A tyrosine sits among the helices of the damage-inducible protein DinB from Bacillaceae, in a patch of surface that also offers histidines, phenylalanines and a charged loop. DinB was the target for an 82-residue minibinder, altered step by step by a script. Nothing here was measured in a lab: every structure and every effect on binding is a model's prediction.

The target: MFTTVNDFVQEWKREAATTQKVLDALTDESLKQEVAPDMYSIGSVAWHITGSSYYFPAQLGIMFEAPDLRKDAPASAAEISETYKSVSDRLSEAVSEQVTDERMNEMVNLFGMDMPVQAVFRLLIQHQAHHRGQLTVLMRQAGVRVPGVYGPSKEEWEAMNAQKS

The starting binder: SREERARRLRTVEFFQFDAGFYMPPRFRDEFRRLFERLEEASGPGGSPEAVREAARELRRFLQDYYRNRDFPMLRYVLRLLE

Backbone model:
Amino acid sequence: MFTTVNDFVQEWKREAATTQKVLDALTDESLKQEVAPDMYSIGSVAWHITGSSYYFPAQLGIMFEAPDLRKDAPASAAEISETYKSVSDRLSEAVSEQVTDERMNEMVNLFGMDMPVQAVFRLLIQHQAHHRGQLTVLMRQAGVRVPGVYGPSKEEWEAMNAQKS
Amino acid sequence: SREERARRLRTVEFFQFDAGFYMPPRFRDEFRRLFERLEEASGPGGSPEAVREAARELRRFLQDYYRNRDFPMLRYVLRLLE
């Protein structure tokens, strides 16, 4: 539960940095990895994470400058990663500027569900974490290096043990 | 308001109903086309009749695509299109 705007902004910055690490590991070729034929791919999941960081706040009337995220995912991993950096940074700035602590308990209607603003912010982070989990599995299937999320990855663990030698 | 409703509809287009962010290409292209027609009808040079017609087409498409499903996001969008 987010009691204050600052509690959200600080958690968002940490979550966004973790997501950024994952997106920075993608390659143009990896974007094509599908979970199954004609199902979602690394590219579509990564772009969905990026766009949801704009469209969840937009449901609260929290607006900021962003490219048209309704278009198909770019074929460039760098473009996706750079877009996420811009959107995630602008989100924290916009929330800090436009949302008061009093508003955190204001009831809003999100996709037909009534909930307080603070719950929308929680959903934004949980939704991103959910899709980020999908992304890391797909990355393993594509043979892409997967950075640690909430703990060291296999590669990071191996590097730590090699340093002890 | 009309601007707020348009903003909410653009958000729904982004999330694409099927599985929360995926719709098979053949349906996504048609959904996107119908949504664009609604946006055009709602803008400069449009008319109340054009808006109603475009909204009806999009609602029919969604009802046909999801005919055996009932879920909060679908209900929400159908209300926005009324």
């Amino acid at each position: 539960m987010f009691t204050t705007v600052n509690d959200f902004v600080q958690e968002w910055k940490r979550e966004a940095a973790t997501t950024q690490k994952v997106l920075d590991a993608l390659t143009d070729e990896s974007l094509k990895q599908e979970v199954a034929p004609d199902m979602y791919s690394i590219g579509s999941v990564a772009w969905h994470i990026t766009g949801s960081s704009y469209y969840f706040p937009a449901q609260l009337g929290i607006m900021f400058e962003a490219p048209d995220l309704r278009k198909d995912a770019p074929a460039s991993a760098a473009e996706i990663s750079e877009t996420y950096k811009s959107v995630s940074d602008r989100l924290s700035e916009a929330v800090s500027e436009q949302v008061t602590d009093e508003r955190m308990n204001e009831m809003v209607n999100l996709f037909g569900m009534d909930m307080p603003v603070q719950a929308v912010f929680r959903l934004l982070i949980q939704h991103q974490a959910h899709h980020r989990g999908q992304l890391t599995v797909l990355m393993r299937q594509a043979g892409v290096r997967v950075p640690g999320v909430y703990g060291p990855s296999k590669e990071e663990w191996e590097a730590m043990n090699a340093q002890k030698s | 308001s009309r601007e707020e409703r348009a903003r909410r509809l653009r958000t729904v287009e982004f999330f694409q109903f099927d599985a929360g962010f995926y719709m098979p290409p053949r349906f996504r292209d048609e959904f996107r086309r119908l949504f664009e027609r609604l946006e055009e009808a709602s803008g400069p040079g449009g008319s109340p009749e054009a808006v109603r017609e475009a909204a009806r087409e999009l609602r029919r498409f969604l009802q046909d695509y999801y005919r055996n499903r009932d879920f909060p996001m679908l209900r929400y969008v159908l209300r926005l299109l009324e």

This binder, which the model could not place on DinB with confidence, was the running best at the outset. Every replacement below is in the binder.

The first step combined Arg10→Lys, Phe21→Asn, Glu39→Tyr and Tyr76→Trp, and the variant was predicted to lose affinity. Neither it nor its parent had a dependable placement, so contacts could not explain the loss.

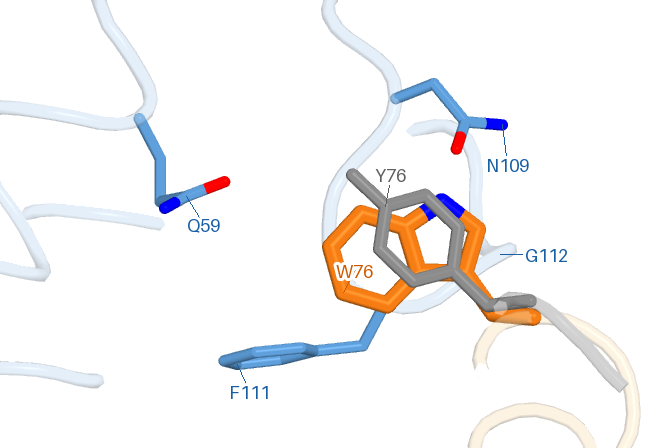
Tyr76→Trp near the target's Asn109, Phe111 and Gly112, with the old side chain gray, the new one orange and target residues blue. Throughout, dashed lines are the polar contacts of just the one model drawn; the discussion ignores those that don't recur across predictions.

The model suggested that Met73→Ile, in helix 4, left affinity lower than before. A flexible hydrophobic side chain became a branched one, but the binder's position was still too uncertain to say why that mattered.

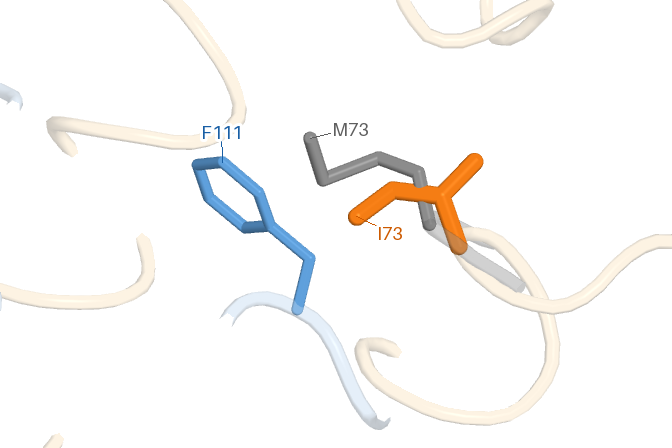
Met73→Ile beside the target's Phe111.

Predicted affinity following Glu13→Trp turned out far higher. The binder now had a defined position, with the new indole on helix 1 lying against the target's Tyr55 and Arg70. A broad ring suits both an aromatic neighbour and arginine's flat, charged tip, and it may have anchored the helix. This variant became the running best.

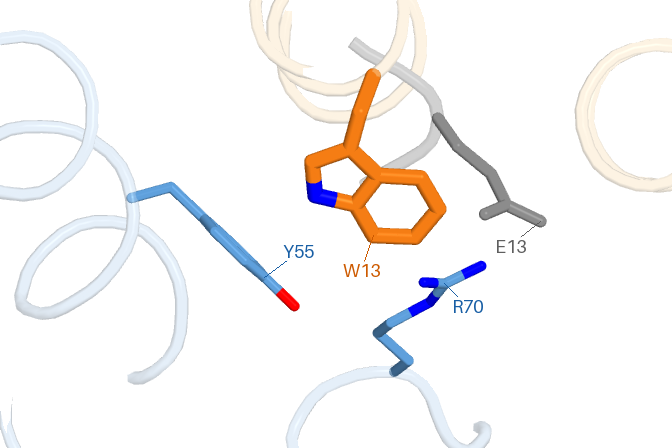
Glu13→Trp with the target's Tyr55 and Arg70.

Tyr76→His was classed as affinity-preserving in the prediction. Like the tyrosine, the histidine rested on the target's Phe111 and Gly112, although the binder's Phe15 and Val77 lost touch with Phe111. A smaller ring apparently sufficed on helix 4, but with no gain it was not kept.

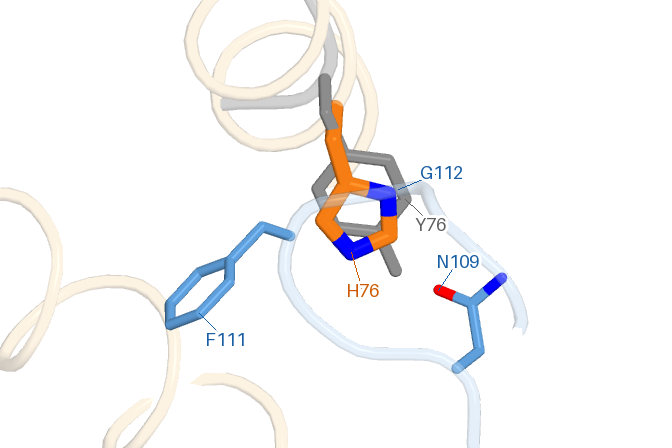
Tyr76→His near the target's Asn109, Phe111 and Gly112.

With Phe14→Ile, Pro25→Tyr, Phe35→Leu and Glu36→Gln in place, the target was predicted to be engaged about as well as by the running best. Ile14 held on to the target's Tyr55, Gln59 and Phe111 but no longer reached Phe56 or Leu110. On helix 2, Tyr25 added hydrogen bonds to the target's Met39 backbone and Ser44, while positions 35 and 36 gave up their faint contact with its Arg70. Gains and losses may have cancelled, and the running best stayed.

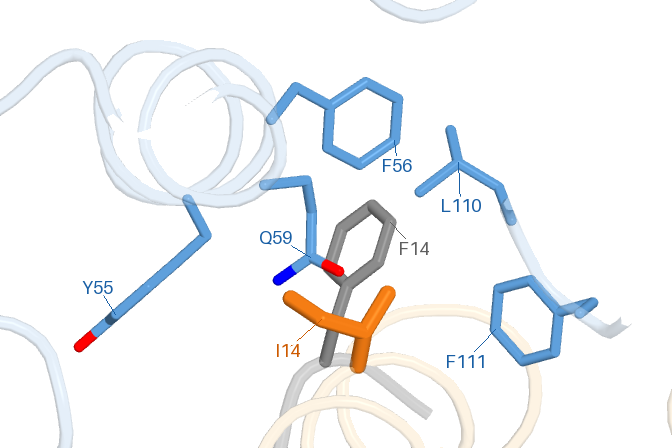
Phe14→Ile among the target's Tyr55, Phe56, Gln59, Leu110 and Phe111.

The Phe17→Asn variant was expected to lose affinity. On helix 1, the phenylalanine had covered the target's His48, Gly51, Ser52 and Tyr55. Asparagine still met Tyr55 and made hydrogen bonds with His48 and Ser52, but these seemed a poor trade for a ring that filled the space left by the small glycine and serine.

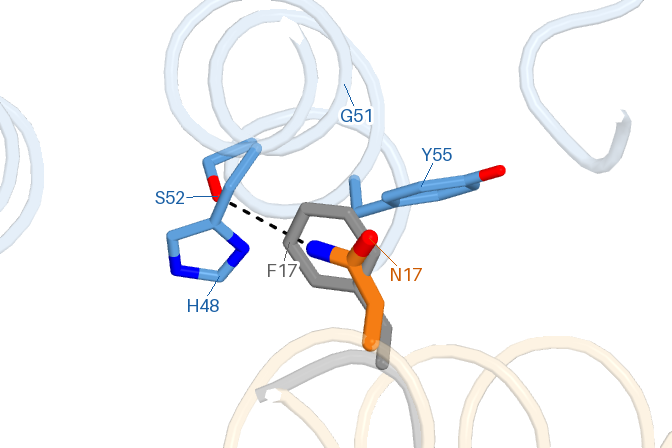
Phe17→Asn against the target's His48, Gly51, Ser52 and Tyr55.

The model suggested that Trp13→Phe, Phe15→Leu, Arg32→Lys and Pro72→Ser together left affinity far lower. The binder could no longer be placed reliably. In the running best, Phe15 had touched the target's Phe111, and Arg32 had hydrogen-bonded to the backbone of its Arg70. Shrinking the helpful tryptophan was a plausible cause, but it was not tested alone.

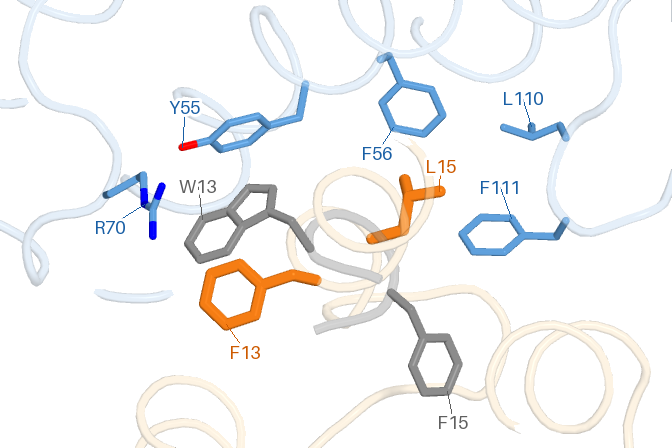
Phe15→Leu and Trp13→Phe, laid onto the earlier design's pose, near the target's Tyr55, Arg70 and Phe111.

Computed affinity following Phe14→Leu, Tyr22→Trp, Pro24→Val and Pro25→Phe came out far lower, and the placement again became uncertain. The binder's Tyr22 had lain against the target's Tyr40 and His131 and hydrogen-bonded to His130 and Gln134, a fit that tryptophan might not reproduce. Removing both prolines could also have loosened the turn into helix 2. Neither idea could be separated from the change at position 14.

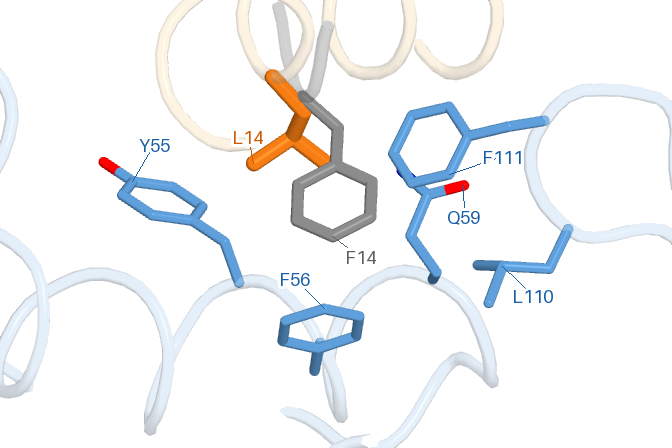
Phe14→Leu near the target's Tyr55, Phe56, Gln59, Leu110 and Phe111.

The variant with Phe14→Tyr, Phe17→Lys, Phe21→Tyr and Tyr76→His was predicted to be strongly affinity-lowering. Lys17 left the phenylalanine's site for the target's Arg70, while Tyr14 shifted toward His48 and Ser52 and away from Gln59. Tyr21 gained hydrogen bonds to the target's His131 and Gln134 but lost Ser44. His76 had been neutral alone, so the trouble probably lay in helix 1.

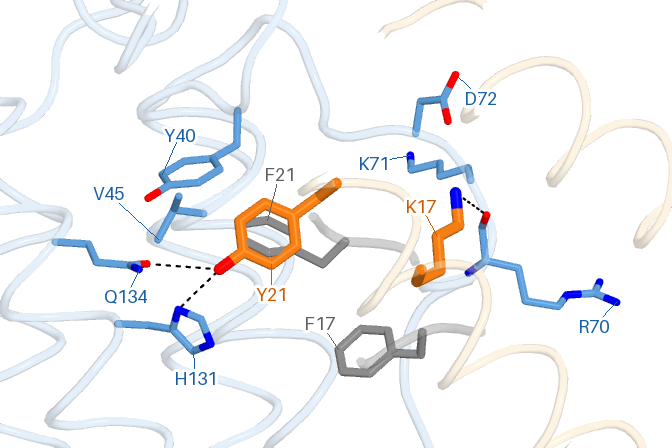
Phe21→Tyr and Phe17→Lys with the target's Tyr40, Val45, Arg70, His131 and Gln134.

With Phe15→Leu, Phe17→Tyr, Phe21→Tyr and Met73→Phe, the modelled binder engaged the target far worse than the running best did. Tyr17 hydrogen-bonded to the target's Trp47 and gave up Ser52 and Tyr55, so an aromatic ring there did not guarantee the same fit. Leu15 lost the target's Phe111, Phe73 kept it, and Tyr21 again reached Gln134. The added hydroxyls found partners, but possibly at the expense of close packing.

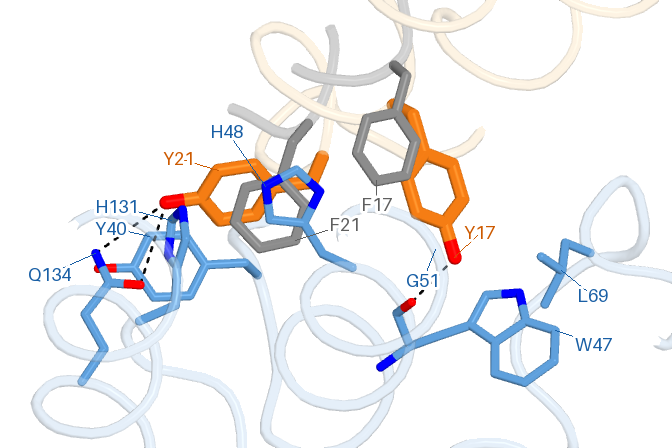
Phe21→Tyr and Phe17→Tyr with the target's Tyr40, Trp47, His48, Gly51 and Gln134.

A variant carrying Phe14→Thr, Phe17→Leu, Phe21→His and Tyr22→Ile was predicted to lose a great deal of affinity. All the new side chains were smaller. Of their former target partners, position 17 kept only Tyr55, position 21 only His48 and position 22 only Tyr40, while Thr14 lost Phe56 and Leu110. The combined thinning of helix 1's binding face was the likely cause.

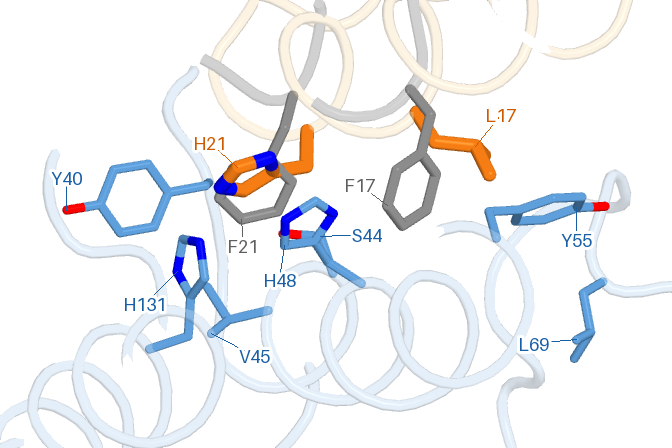
Phe21→His and Phe17→Leu near the target's Tyr40, Ser44, Val45, His48 and Tyr55.

The model suggested that Trp13→Tyr, Phe15→Val, Glu39→Tyr and Tyr76→Asn left affinity far below its previous level. No trustworthy placement remained. The set removed the indole, a salt bridge from the binder's Glu39 to the target's Arg70, and rings that had met the target's Phe111. Any of these losses could have contributed.

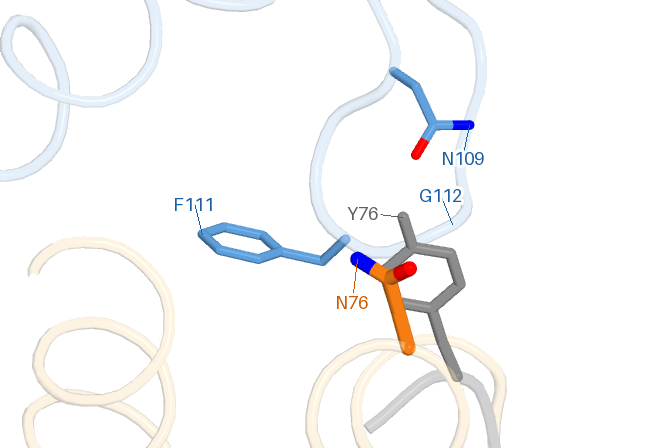
Tyr76→Asn near the target's Asn109, Phe111 and Gly112.

Predicted affinity after Phe17→Ser turned out far lower. Serine made no lasting contact with the target, and the binder's Phe21 and Tyr22 lost the target's His131 and His130, respectively. As a lone replacement that cost more than asparagine had, it supported the idea that position 17 needed bulk.

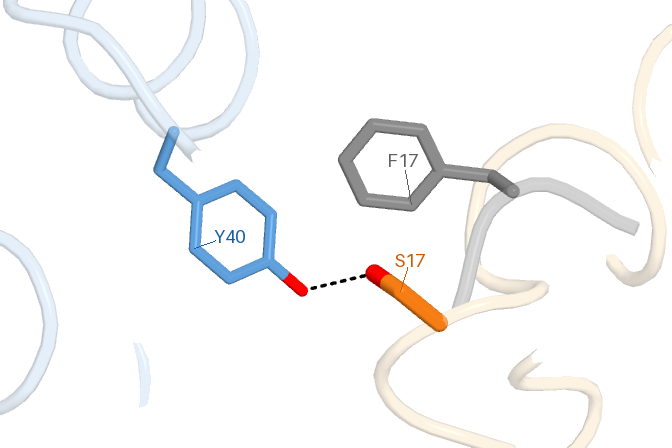
Phe17→Ser, with the old binder laid onto the new pose and the target's Tyr40 drawn.

Glu36→Asp was rated by the model as sharply affinity-lowering. The glutamate on helix 2 had only grazed the target's Arg70, whereas aspartate formed a salt bridge with it, and the binder's Phe14 slipped off the target's Leu110. These contacts did not explain so large a loss. Aspartate's weaker preference for helices may have played a part.

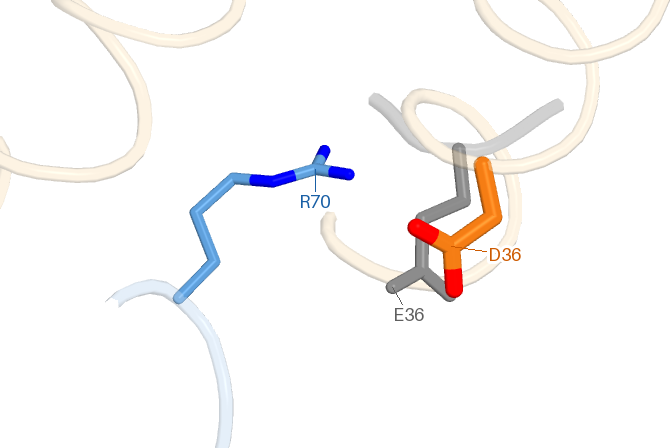
Glu36→Asp beside the target's Arg70.

With Arg10→Gln, Phe14→Tyr, Glu39→Ala and Met73→Lys in place, predicted engagement was far poorer than for the running best. Gln10 only brushed the target, and Tyr14 kept most of the phenylalanine's contacts. Ala39 could not form the salt bridge to the target's Arg70, Lys73 put a charge beside its nonpolar Phe111, and the binder's Asp18 lost hydrogen bonds to its His48 and His127. No single cause could be picked out.

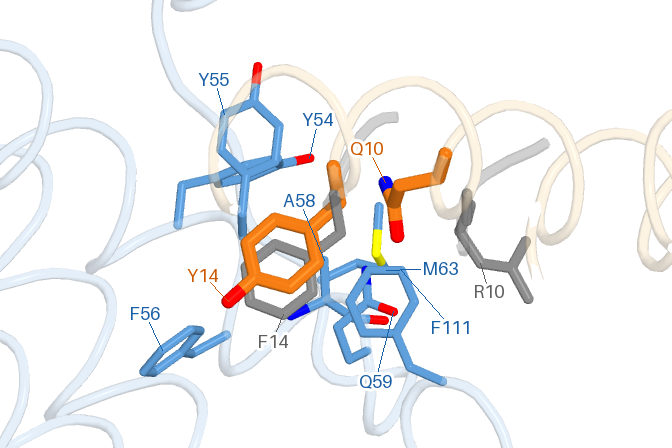
Phe14→Tyr and Arg10→Gln near the target's Tyr55, Phe56, Ala58, Gln59 and Phe111.

The variant with Trp13→Glu, Phe17→Trp, Phe21→Leu and Pro24→His was predicted to gain affinity. Trp17 covered the target's His48, Gly51, Ser52 and Tyr55 as phenylalanine had, reached on to Phe56 and His127, and hydrogen-bonded to His48. Leu21 kept the target's Tyr40, Ser44, Val45 and His48 but not His131, and His24 made no stable contact.

The restored Glu13 hydrogen-bonded to the target's Tyr55 and formed a salt bridge with its Arg70. Elsewhere, the binder's Arg10 settled against the target's Ala58 and its Arg28 paired with the target's Asp72, while its Asp18 lost both histidine hydrogen bonds. Glutamate had not been enough in the starting binder, so the larger ring at 17 may have taken over as anchor, though no variant isolated it. The whole set was carried forward as the running best.

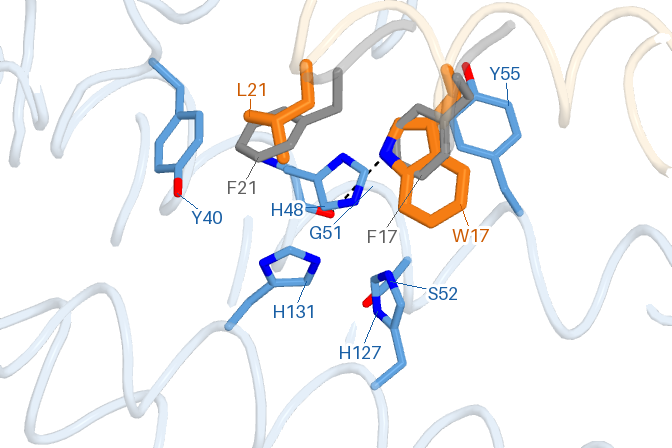
Phe17→Trp and Phe21→Leu with the target's Tyr40, His48, Gly51, Ser52, Tyr55 and His127.

The model suggested that Thr11→Ala left affinity about where it was. Alanine touched the target's Phe111 just as threonine had, although the binder's Val77 lost that contact. The threonine's hydroxyl appeared dispensable, but the replacement was not kept.

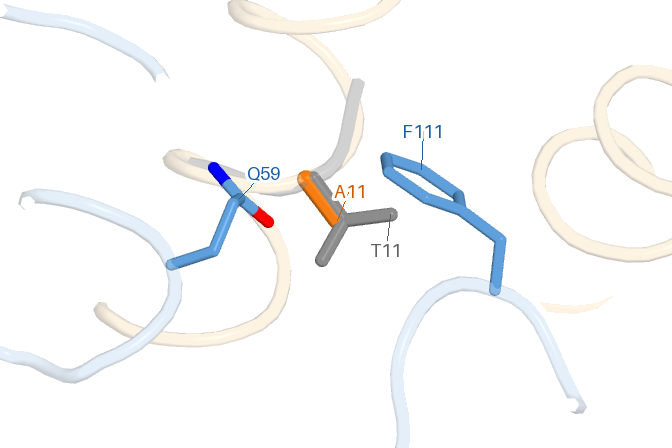
Thr11→Ala near the target's Gln59 and Phe111.

The overall best design differed from the start only by Phe17→Trp, Phe21→Leu and Pro24→His, and was predicted to bind far better, with a confidently modelled interface: SREERARRLRTVEFFQWDAGLYMHPRFRDEFRRLFERLEEASGPGGSPEAVREAARELRRFLQDYYRNRDFPMLRYVLRLLE

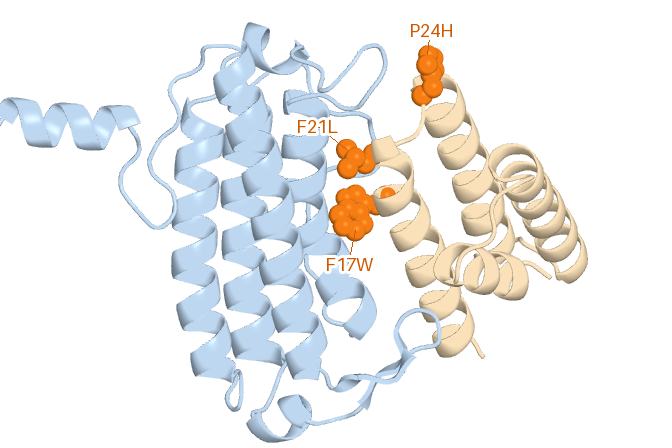
The final complex, with the target pale blue, the binder pale orange and the side chains that differ from the start as orange spheres.

For this target, the predictions favored a helix presenting large hydrophobic side chains at binder positions 14, 17 and 21. The clearest need was at 17, for a broad ring spanning the target's His48, Gly51, Ser52 and Tyr55, with tryptophan in the best design. Phenylalanine at 14 bridged the target's Tyr55, Phe56 and Phe111, and leucine or phenylalanine at 21 covered its Tyr40 and Val45. Position 13, facing the target's Tyr55 and Arg70, did well as tryptophan alongside Phe17 and as glutamate alongside Trp17.

Around that core, the best model set the binder's Glu39 against the target's Arg70, its Arg28 and Arg32 against the target's Asp72, and its Met73, Tyr76 and Val77 around the target's Phe111. The predictions argued against small polar residues at 17, aspartate at 36, and shrinking several of helix 1's aromatic side chains at once. New hydrogen bonds rarely made up for lost packing.